The nanobody covers a patch on a nuclease domain-containing protein from Rhodobacterales, a patch built from helix and loop residues. Phe33, Pro35 and Tyr92 give it a largely nonpolar, aromatic centre. Around them lie the polar Ser32 and Thr38 and the charged Arg29, Lys91, Glu98 and Arg99. A good partner must therefore bury greasy surface while satisfying polar and charged groups at the rim.

Target sequence: MSYYNPHLMTKVVSSHIMKAANGKPCTLRIASFYPGHTCSSDDTTVGCHLSAGGKGTSTKETVLAVSFGCKACHDILDGRDWKRTEYIKEKYPMAFMERVLSSLIETQAMLVDDGLIVVPGAKILRSY

The starting nanobody meets this patch with all three of its binding loops (CDR1, CDR2 and CDR3) and two framework residues, Tyr37 and Trp47. Numbering runs sequentially along each chain, so it does not follow an antibody numbering scheme.

Starting nanobody, the first reference: EVQLVESGGGLVQAGGSLRLSCVASGIILSITPIAWYRQPPGNERDWVATIIFDDTFYADSVKGRFTVSRDNAKNTLYLQMNSLEPEDTATYYCWDTFNGIWGQGTLVTVSS

In silico complex, binder last:
Amino acid sequence: MSYYNPHLMTKVVSSHIMKAANGKPCTLRIASFYPGHTCSSDDTTVGCHLSAGGKGTSTKETVLAVSFGCKACHDILDGRDWKRTEYIKEKYPMAFMERVLSSLIETQAMLVDDGLIVVPGAKILRSY
Amino acid sequence: EVQLVESGGGLVQAGGSLRLSCVASGIILSITPIAWYRQPPGNERDWVATIIFDDTFYADSVKGRFTVSRDNAKNTLYLQMNSLEPEDTATYYCWDTFNGIWGQGTLVTVSS
């Protein structure tokens, strides 16, 4: 008899998925809470691993939870722009977390469109 | 489907006033960060104003002349533009920064 062991949880590592951000729009858009910022879809967009539930919990990175972030959004996500990060998280904490969740969904949809995520037997509905 | 539709643009003399509208569907404006941008002829889009919940923010070039407001019952964002100057001539867009959606724009022409 087997049962679920969280210490053996599947981790997916892929440089191919992380590099898929090149040339893509910023799906993270957490800098949208900073007035006057417009996220670029050019050479600043990189793959960003999303952490759940707190600082410093993401020591082994999985591509199951990634988004595409411009430099500004990536710096906010990682806490490198600490003033902007503290402002957004303190003033708009629920909207910030909703944007992060939405970025995951948007990024996964792009990865499906690129053929980098495949769901066998699924019906894919595209808006075009 | 998220849709933003601007209206209220037109020709106005310097010193005049104009109110722009941005009607939204598919989103709730009261909980969505929304901004006004403008694109002068032959130039890049410039930030004008942002509303995030009840917080409002303005570019220095429009402070004291422009006011953003929202009618939650009509799901409509407004930009009241007073003391208009020829350099305010531009196509004005509302921008849903959260969902990454632009409206189609409304043209404002300020004559001297």

The structures are computed, and so are the effects: each mutant was judged by comparing its modelled interface with that of the reference, not by measurement.

### Mutant 1: Ile52Ser and Asp55Lys

Both mutations fell in CDR2. In the reference, Ile52 packed on the target's Phe33 and Tyr92, while Asp55 formed a salt bridge with Lys91 and a hydrogen bond to Tyr92. The double mutant ranked far lower, and the reference stood. No reliable placement emerged, so its new contacts are unknown. A likely factor is charge: Lys55 would put a positive group near the target's own Lys91.

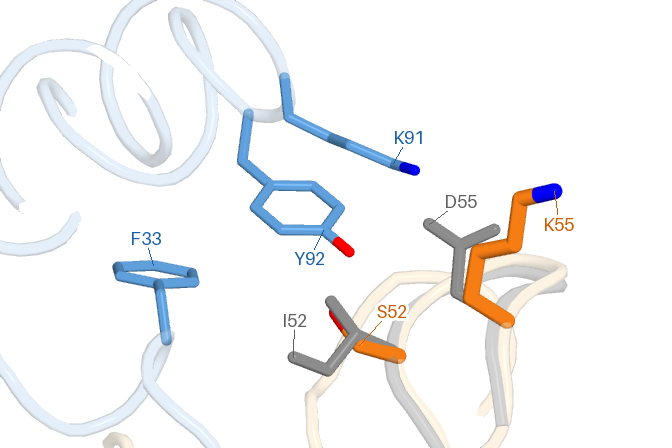
The mutations Ile52Ser and Asp55Lys laid onto the earlier pose, near target residues Phe33, Lys91 and Tyr92, with the old side chains gray, the new ones orange and the target blue. Dashes in these pictures mark polar contacts in a single prediction; only those that persist from model to model count as bonds in the text.

### Mutant 2: Asp55Glu, Thr97Leu and Phe98Val

Asp55 was changed again, this time to Glu, which is longer by one carbon but has the same charge. In CDR3, Thr97 had rested on Ser32, and Phe98 had packed on Phe33, Glu98 and Arg99 while its backbone bonded to Arg29 and Arg99. Predicted affinity was far lower, so the starting design remained the reference. The model could not settle on a binding pose. Leu97 may have contributed, since its side chain cannot hydrogen-bond with the polar Ser32, but the three mutations were not separated.

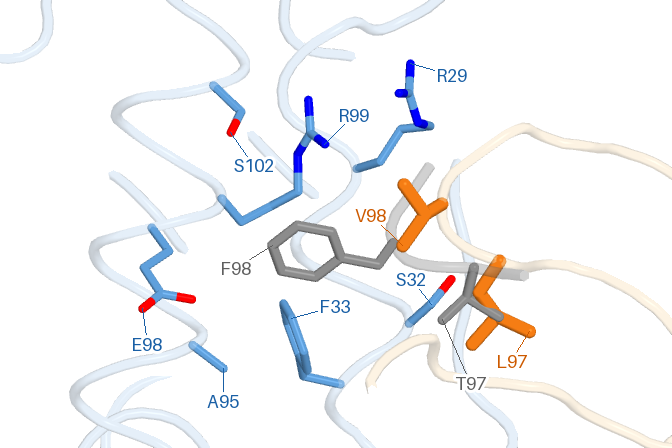
The mutations Thr97Leu and Phe98Val, near target residues Ser32, Phe33 and Arg99.

### Mutant 3: Phe98Val, Asn99Tyr and Gly100Trp

These three neighbours sit in CDR3. Besides the Phe98 contacts already described, the backbone of Asn99 bonded to Arg29, and Gly100 only grazed that residue. The mutant ranked level with the reference, which was kept. Val98 retained a backbone bond to Arg29 alone, Tyr99 made only slight contact there, and Trp100 packed on Cys39. Elsewhere, Pro33 reached Ser32, Ile52 reached Pro35 and Trp95 bonded to Thr38, while Tyr37 lost its bonds to His37 and Thr38. Gains and losses may roughly have cancelled.

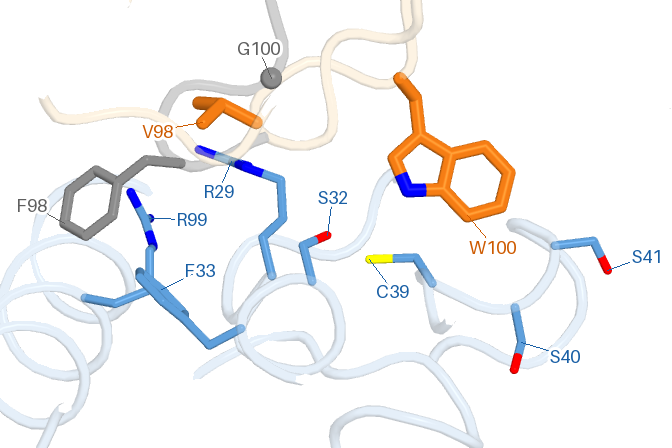
The mutations Phe98Val and Gly100Trp, near target residues Arg29, Phe33 and Cys39.

### Mutant 4: Pro33Asp, Thr50Ile, Ile52Val and Thr97Lys

Pro33, in CDR1, packed on the target's Phe33. In CDR2, Thr50 lightly touched Pro35 and Gly36, and Ile52 packed on Phe33 and Tyr92; Thr97 lay against Ser32. With all four replaced, the mutant ranked far lower and was set aside. Its pose was too uncertain to read contacts from. One plausible contributor is Asp33, whose negative charge is a poor match for the nonpolar ring of Phe33.

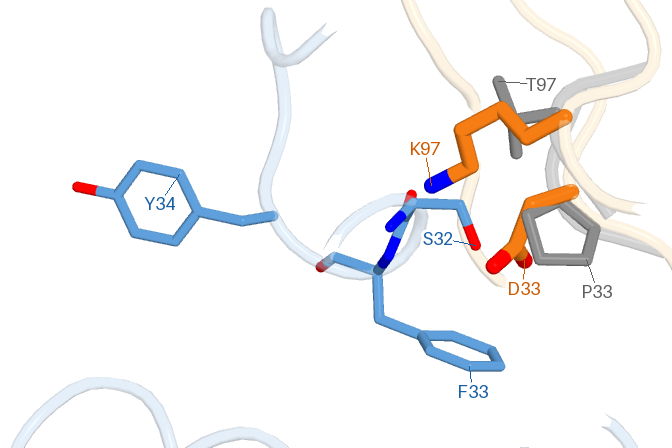
The mutations Pro33Asp and Thr97Lys laid onto the earlier pose, near target residues Ser32 and Phe33.

### Mutant 5: Asp55Glu and Phe57Leu

Asp55 held Lys91 and Tyr92, and Phe57, also in CDR2, packed on Pro35. Predicted affinity dropped far below that of the reference, which did not change. Again there was no dependable pose. Leu57 is nonpolar but lacks the aromatic ring that had lain against Pro35, which may have mattered; the share owed to Glu55 cannot be told.

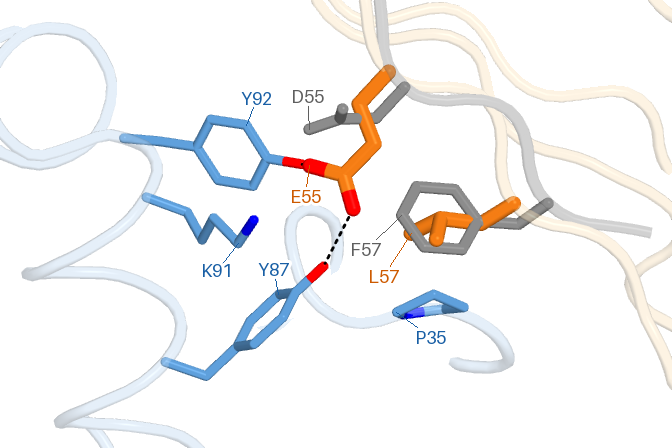
The mutations Asp55Glu and Phe57Leu, near target residues Pro35, Lys91 and Tyr92.

### Mutant 6: Phe57His and Asn99Glu

Here Phe57, packed on Pro35, became His, and Asn99, whose backbone bonded to Arg29, became Glu. The result was a near tie, and the starting design stayed in place. His57 still packed on Pro35, perhaps because it too is aromatic. Glu99 made only slight contact with Arg29. Thr97 gained a hydrogen bond to Ser32, whereas Tyr37 lost its bonds to His37 and Thr38, and Phe98 no longer packed on Glu98.

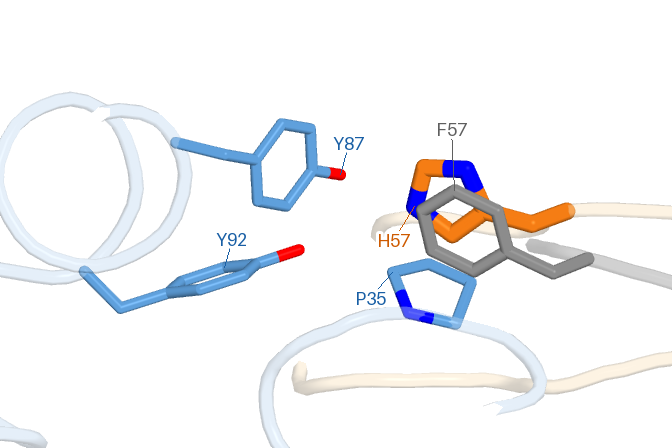
The mutation Phe57His, near target residues Pro35, Tyr87 and Tyr92.

### Mutant 7: Ile28Thr, Phe53Leu and Thr97Asn

Ile28, in CDR1, had no steady contact with the target. Phe53, in CDR2, packed on Tyr92 and Ala95, and Thr97 on Ser32. This mutant ranked higher, and all three mutations were carried into a new reference. Leu53 kept Tyr92 but not Ala95. Asn97 stayed on Ser32, its backbone bonded to Arg29, and its side chain bonded to the backbone of Cys39. Pro33 now also touched Ser32 and Thr50 packed on Pro35, though Tyr37 lost its bond to the His37 backbone and Phe98 its contact with Glu98. The polar amide of Asn97 probably suits this polar stretch, but the gain belongs to the set.

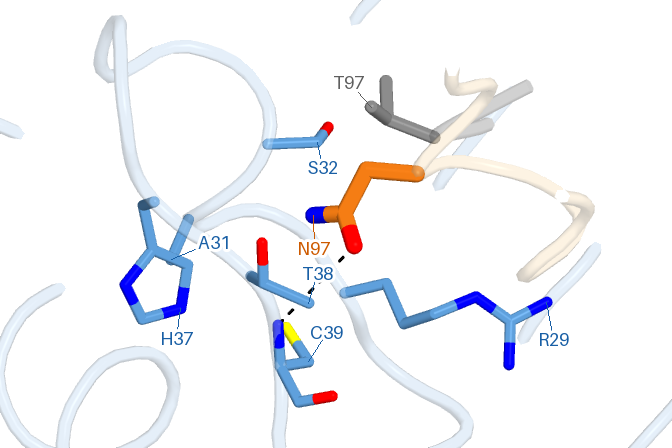
The mutation Thr97Asn, near target residues Arg29, Ser32 and Cys39.

### Mutant 8: Asp55Glu, Phe57Gln and Trp95Ser

Starting from the new reference, this mutant altered Asp55 (on Lys91 and Tyr92), Phe57 (on Pro35) and Trp95, a CDR3 residue packed on Thr38. It ranked far lower, leaving the reference as it was. No trustworthy pose was found. Gln57 and Ser95 both replace large aromatic rings with polar groups, a probable loss of packing surface.

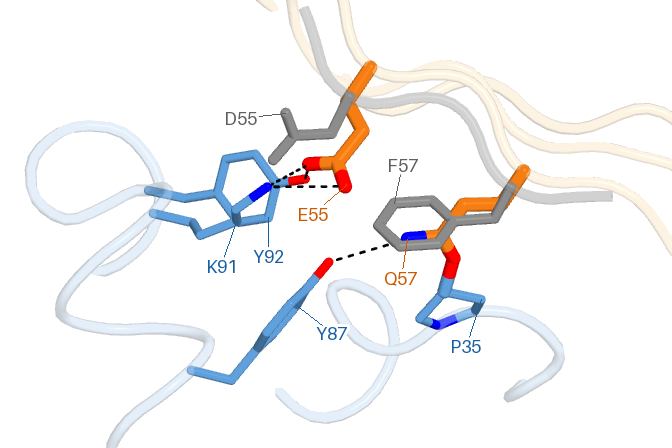
The mutations Asp55Glu and Phe57Gln, near target residues Pro35, Lys91 and Tyr92.

### Mutant 9: Asp55Glu, Phe57Val and Trp95Thr

The same three positions changed, now with nonpolar Val at 57 and Thr at 95. Their previous contacts were again Lys91 and Tyr92, Pro35, and Thr38. Predicted affinity was far lower and the reference held. The binding pose was unresolved. Val57 is nonpolar yet smaller than Phe and not aromatic, so lost packing is again a reasonable guess.

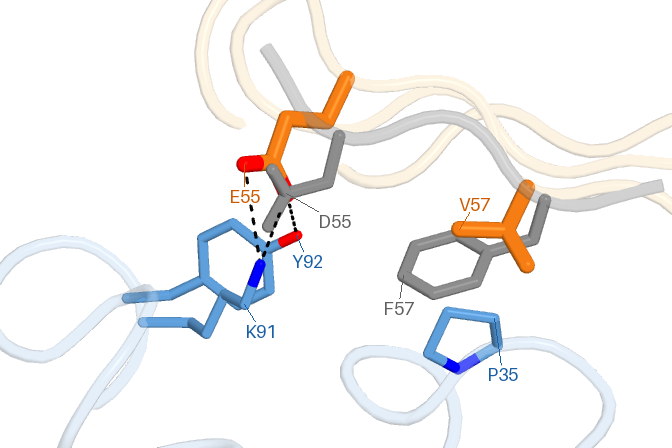
The mutations Asp55Glu and Phe57Val, near target residues Pro35, Lys91 and Tyr92.

### Mutant 10: Thr50Ser, Leu53Ile, Phe57Arg and Asn97Asp

Thr50 and Phe57 both packed on Pro35, Leu53 on Tyr92, and Asn97 made its contacts with Arg29, Ser32 and Cys39. The quadruple mutant came out far lower in rank, and none of it was kept. The model gave no firm placement. Arg57 may have hurt, since a charged side chain replaces a nonpolar ring against Pro35.

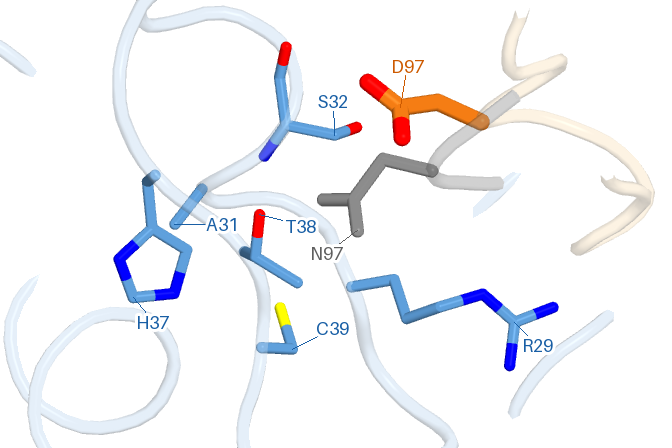
The mutation Asn97Asp, near target residues Arg29, Ser32 and Cys39.

### Mutant 11: Leu53Phe and Asn97Asp

Leu53, on Tyr92, went back to the original Phe, and Asn97 again became Asp. Predicted affinity was lower, so Leu53 and Asn97 were retained. Phe53 recovered Ala95 alongside Tyr92. Asp97 kept its backbone bond to Arg29 and its contact with Ser32 but lost the side-chain bond to the Cys39 backbone. Pro33 lost Ser32, Thr50 lost Pro35, and Tyr37 lost a bond to the Gly36 backbone. Exchanging a neutral amide for a negative charge is one possible cause.

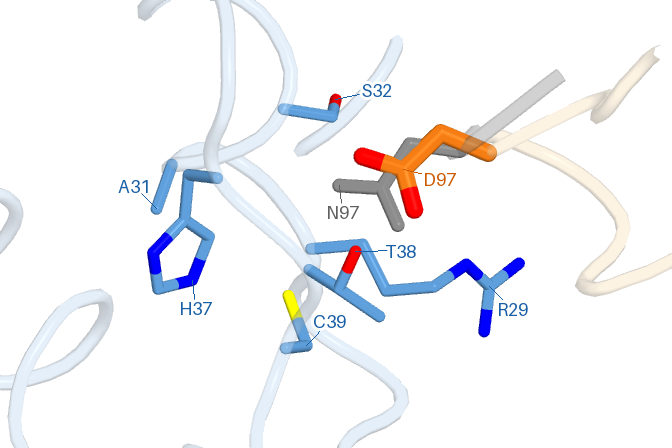
The mutation Asn97Asp, near target residues Arg29, Ser32 and Cys39.

### Mutant 12: Ile31Tyr, Phe57Trp, Asn97Trp and Phe98Tyr

Ile31, in CDR1, brushed Ala95 and Glu98. Phe57 packed on Pro35, Asn97 held Arg29, Ser32 and Cys39, and Phe98 packed on Ser32, Phe33 and Arg99, with a backbone bond to Arg99. The mutant ranked far lower and was not adopted. Its contacts could not be assigned. Trp97 is much bulkier than Asn, so crowding is possible, but any of the four could be responsible.

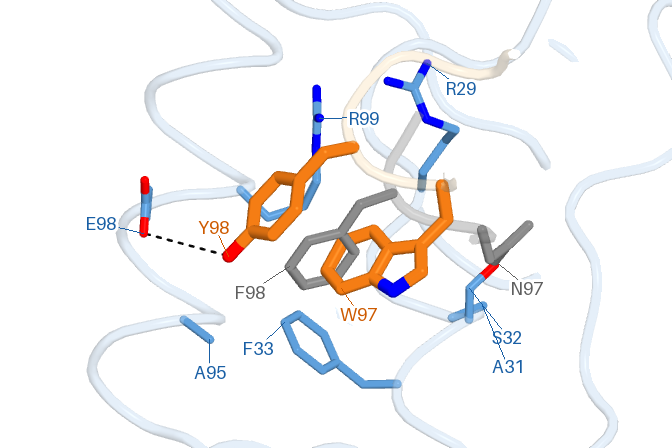
The mutations Asn97Trp and Phe98Tyr, near target residues Arg29, Ser32, Phe33 and Arg99.

### Mutant 13: Phe98Arg and Gly100Trp

Phe98 kept the contacts just listed, and Gly100 lightly touched Arg29. Predicted affinity was far lower, and the reference did not move. With no confident placement, the contacts offer no explanation. Trp100 had appeared in mutant 3 without a penalty, but alongside Val98 rather than Arg98.

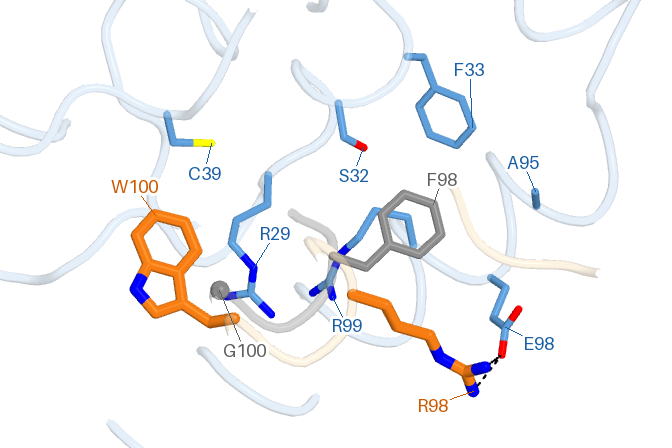
The mutations Phe98Arg and Gly100Trp, near target residues Arg29, Phe33, Cys39 and Arg99.

### Mutant 14: Ile31His and Phe98Lys

Ile31 only brushed Ala95 and Glu98, while Phe98 packed on Ser32, Phe33 and Arg99. The pair ranked higher and became the reference. His31 hydrogen-bonded to Glu98, a sensible match between a polar side chain and an acidic one. Lys98 gave up the packing, but its backbone bonded to both Arg29 and Arg99. Asn97 gained side-chain bonds to Ser32 and the Arg29 backbone, and Trp95 moved from Thr38 to Arg29. Tyr37 lost its Gly36 bond and Thr50 its Pro35 contact. A positive side chain at 98 was thus acceptable in this setting.

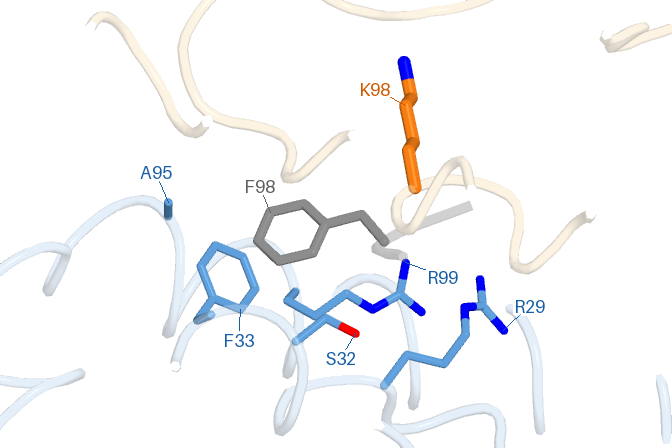
The mutation Phe98Lys, near target residues Arg29, Phe33 and Arg99.

### Mutant 15: Pro33Phe, Asp55Gln and Trp95Arg

Pro33 packed on Ser32 and Phe33, Asp55 held Lys91 and Tyr92, and Trp95 now lay on Arg29. The triple mutant ranked far lower, so mutant 14 remained the reference. No clear pose was obtained. Arg95 would bring a positive charge towards Arg29, a likely source of repulsion.

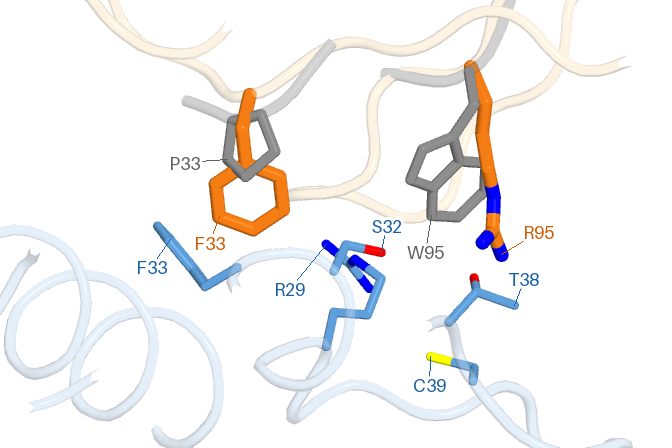
The mutations Pro33Phe and Trp95Arg laid onto the earlier pose, near target residues Arg29, Ser32 and Phe33.

### Mutant 16: Ile52Leu, Phe57Tyr and Gly100Ser

Ile52 packed on Phe33 and Tyr92, Phe57 on Pro35, and Gly100 grazed Arg29. Predicted affinity was lower, and the mutations were dropped. Yet Leu52 kept both contacts, Tyr57 stayed on Pro35 and added hydrogen bonds to Tyr87, Lys91 and Tyr92, and Ser100 packed on Arg29. Trp95 shifted from Arg29 to Ser32. These contacts do not explain the decline; more hydrogen bonds did not mean a better rank.

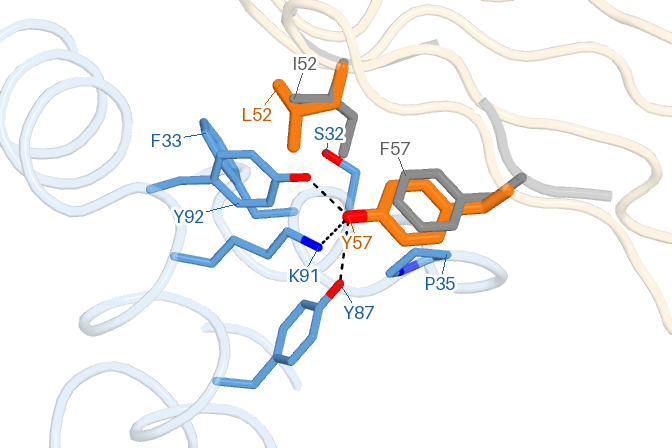
The mutations Ile52Leu and Phe57Tyr, near target residues Phe33, Pro35, Lys91 and Tyr92.

### Mutant 17: Pro33Phe, Ile52Leu, Asp55Asn and Trp95Phe

The old contacts were Ser32 and Phe33 for Pro33, Phe33 and Tyr92 for Ile52, Lys91 and Tyr92 for Asp55, and Arg29 for Trp95. This mutant ranked far lower, and the reference was unchanged. Its pose was not resolved. Asn55 lacks the negative charge that had paired with Lys91, a possible weakness among four simultaneous changes.

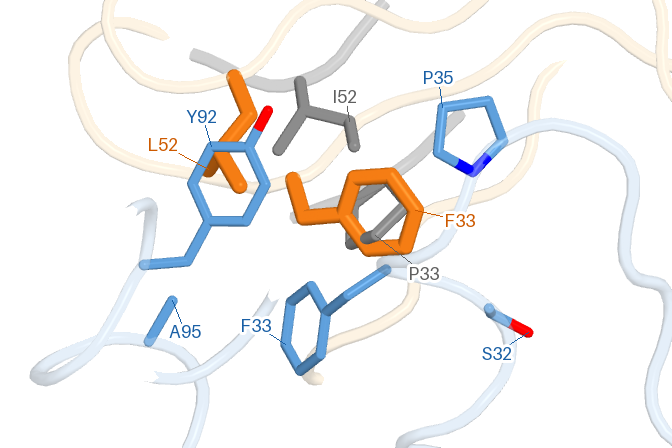
The mutations Pro33Phe and Ile52Leu, near target residues Ser32, Phe33 and Tyr92.

### Mutant 18: His31Thr, Pro33Leu, Asp54Gly and Lys98Phe

His31 bonded to Glu98, Pro33 packed on Ser32 and Phe33, Asp54 in CDR2 had no steady contact, and Lys98 made backbone bonds to Arg29 and Arg99. Predicted affinity was higher, and all four mutations were adopted. Thr31 lost the Glu98 bond, Leu33 and Phe98 kept the contacts of their predecessors, and Gly54 still touched nothing steadily. Asn97 lost its contacts with Ser32. The listed contacts do not account for the improvement.

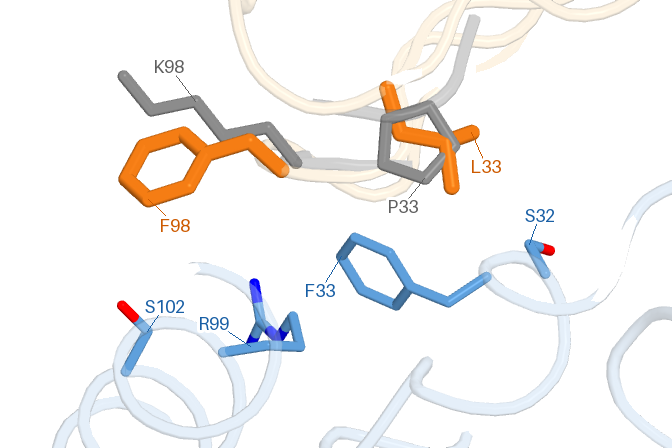
The mutations Pro33Leu and Lys98Phe, near target residues Ser32, Phe33 and Arg99.

### The resulting design

Mutant 18 was the best design overall, with predicted affinity far higher than that of the start. It differs from the start by Ile28Thr, Ile31Thr, Pro33Leu, Phe53Leu, Asp54Gly and Thr97Asn; position 98 returned to its original Phe.

Final nanobody: EVQLVESGGGLVQAGGSLRLSCVASGITLSTTLIAWYRQPPGNERDWVATIILGDTFYADSVKGRFTVSRDNAKNTLYLQMNSLEPEDTATYYCWDNFNGIWGQGTLVTVSS

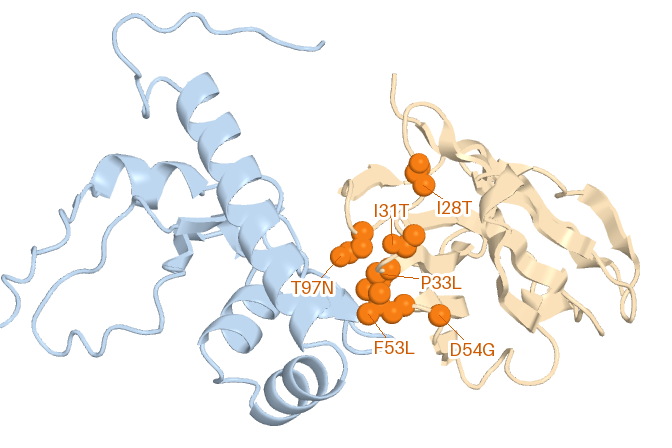
The whole final complex, with the target pale blue, the nanobody pale orange and the side chains that differ from the start shown as orange spheres.

### What this target wants from a binder

The predictions favor a nonpolar core over Phe33, Pro35 and Tyr92. Ile52 and Leu53 supply part of it; Leu52 kept its contacts but appeared only in lower-ranked mutants. At 33, Leu came with a gain, whereas Asp and Phe came with large losses. At 57, the aromatic Phe is the safest choice: His held level, Tyr ranked lower, and the other replacements accompanied steep drops.

At the rim, Asp55 is best left alone. Lys, Glu, Gln and Asn all coincided with far lower ranks, and because Glu keeps the charge, charge alone cannot be the whole requirement. Trp95 also looks worth keeping, though it was only ever replaced together with Asp55. Position 97 favors the neutral, polar Asn; Asp, Lys, Leu and Trp all appeared in lower-ranked mutants.

Other positions are more forgiving. Residue 98 contributes through its backbone, and Phe or Lys could serve there, while position 31 needed no lasting contact. Most mutations were tested in groups, so these are preferences to test singly, not proven rules.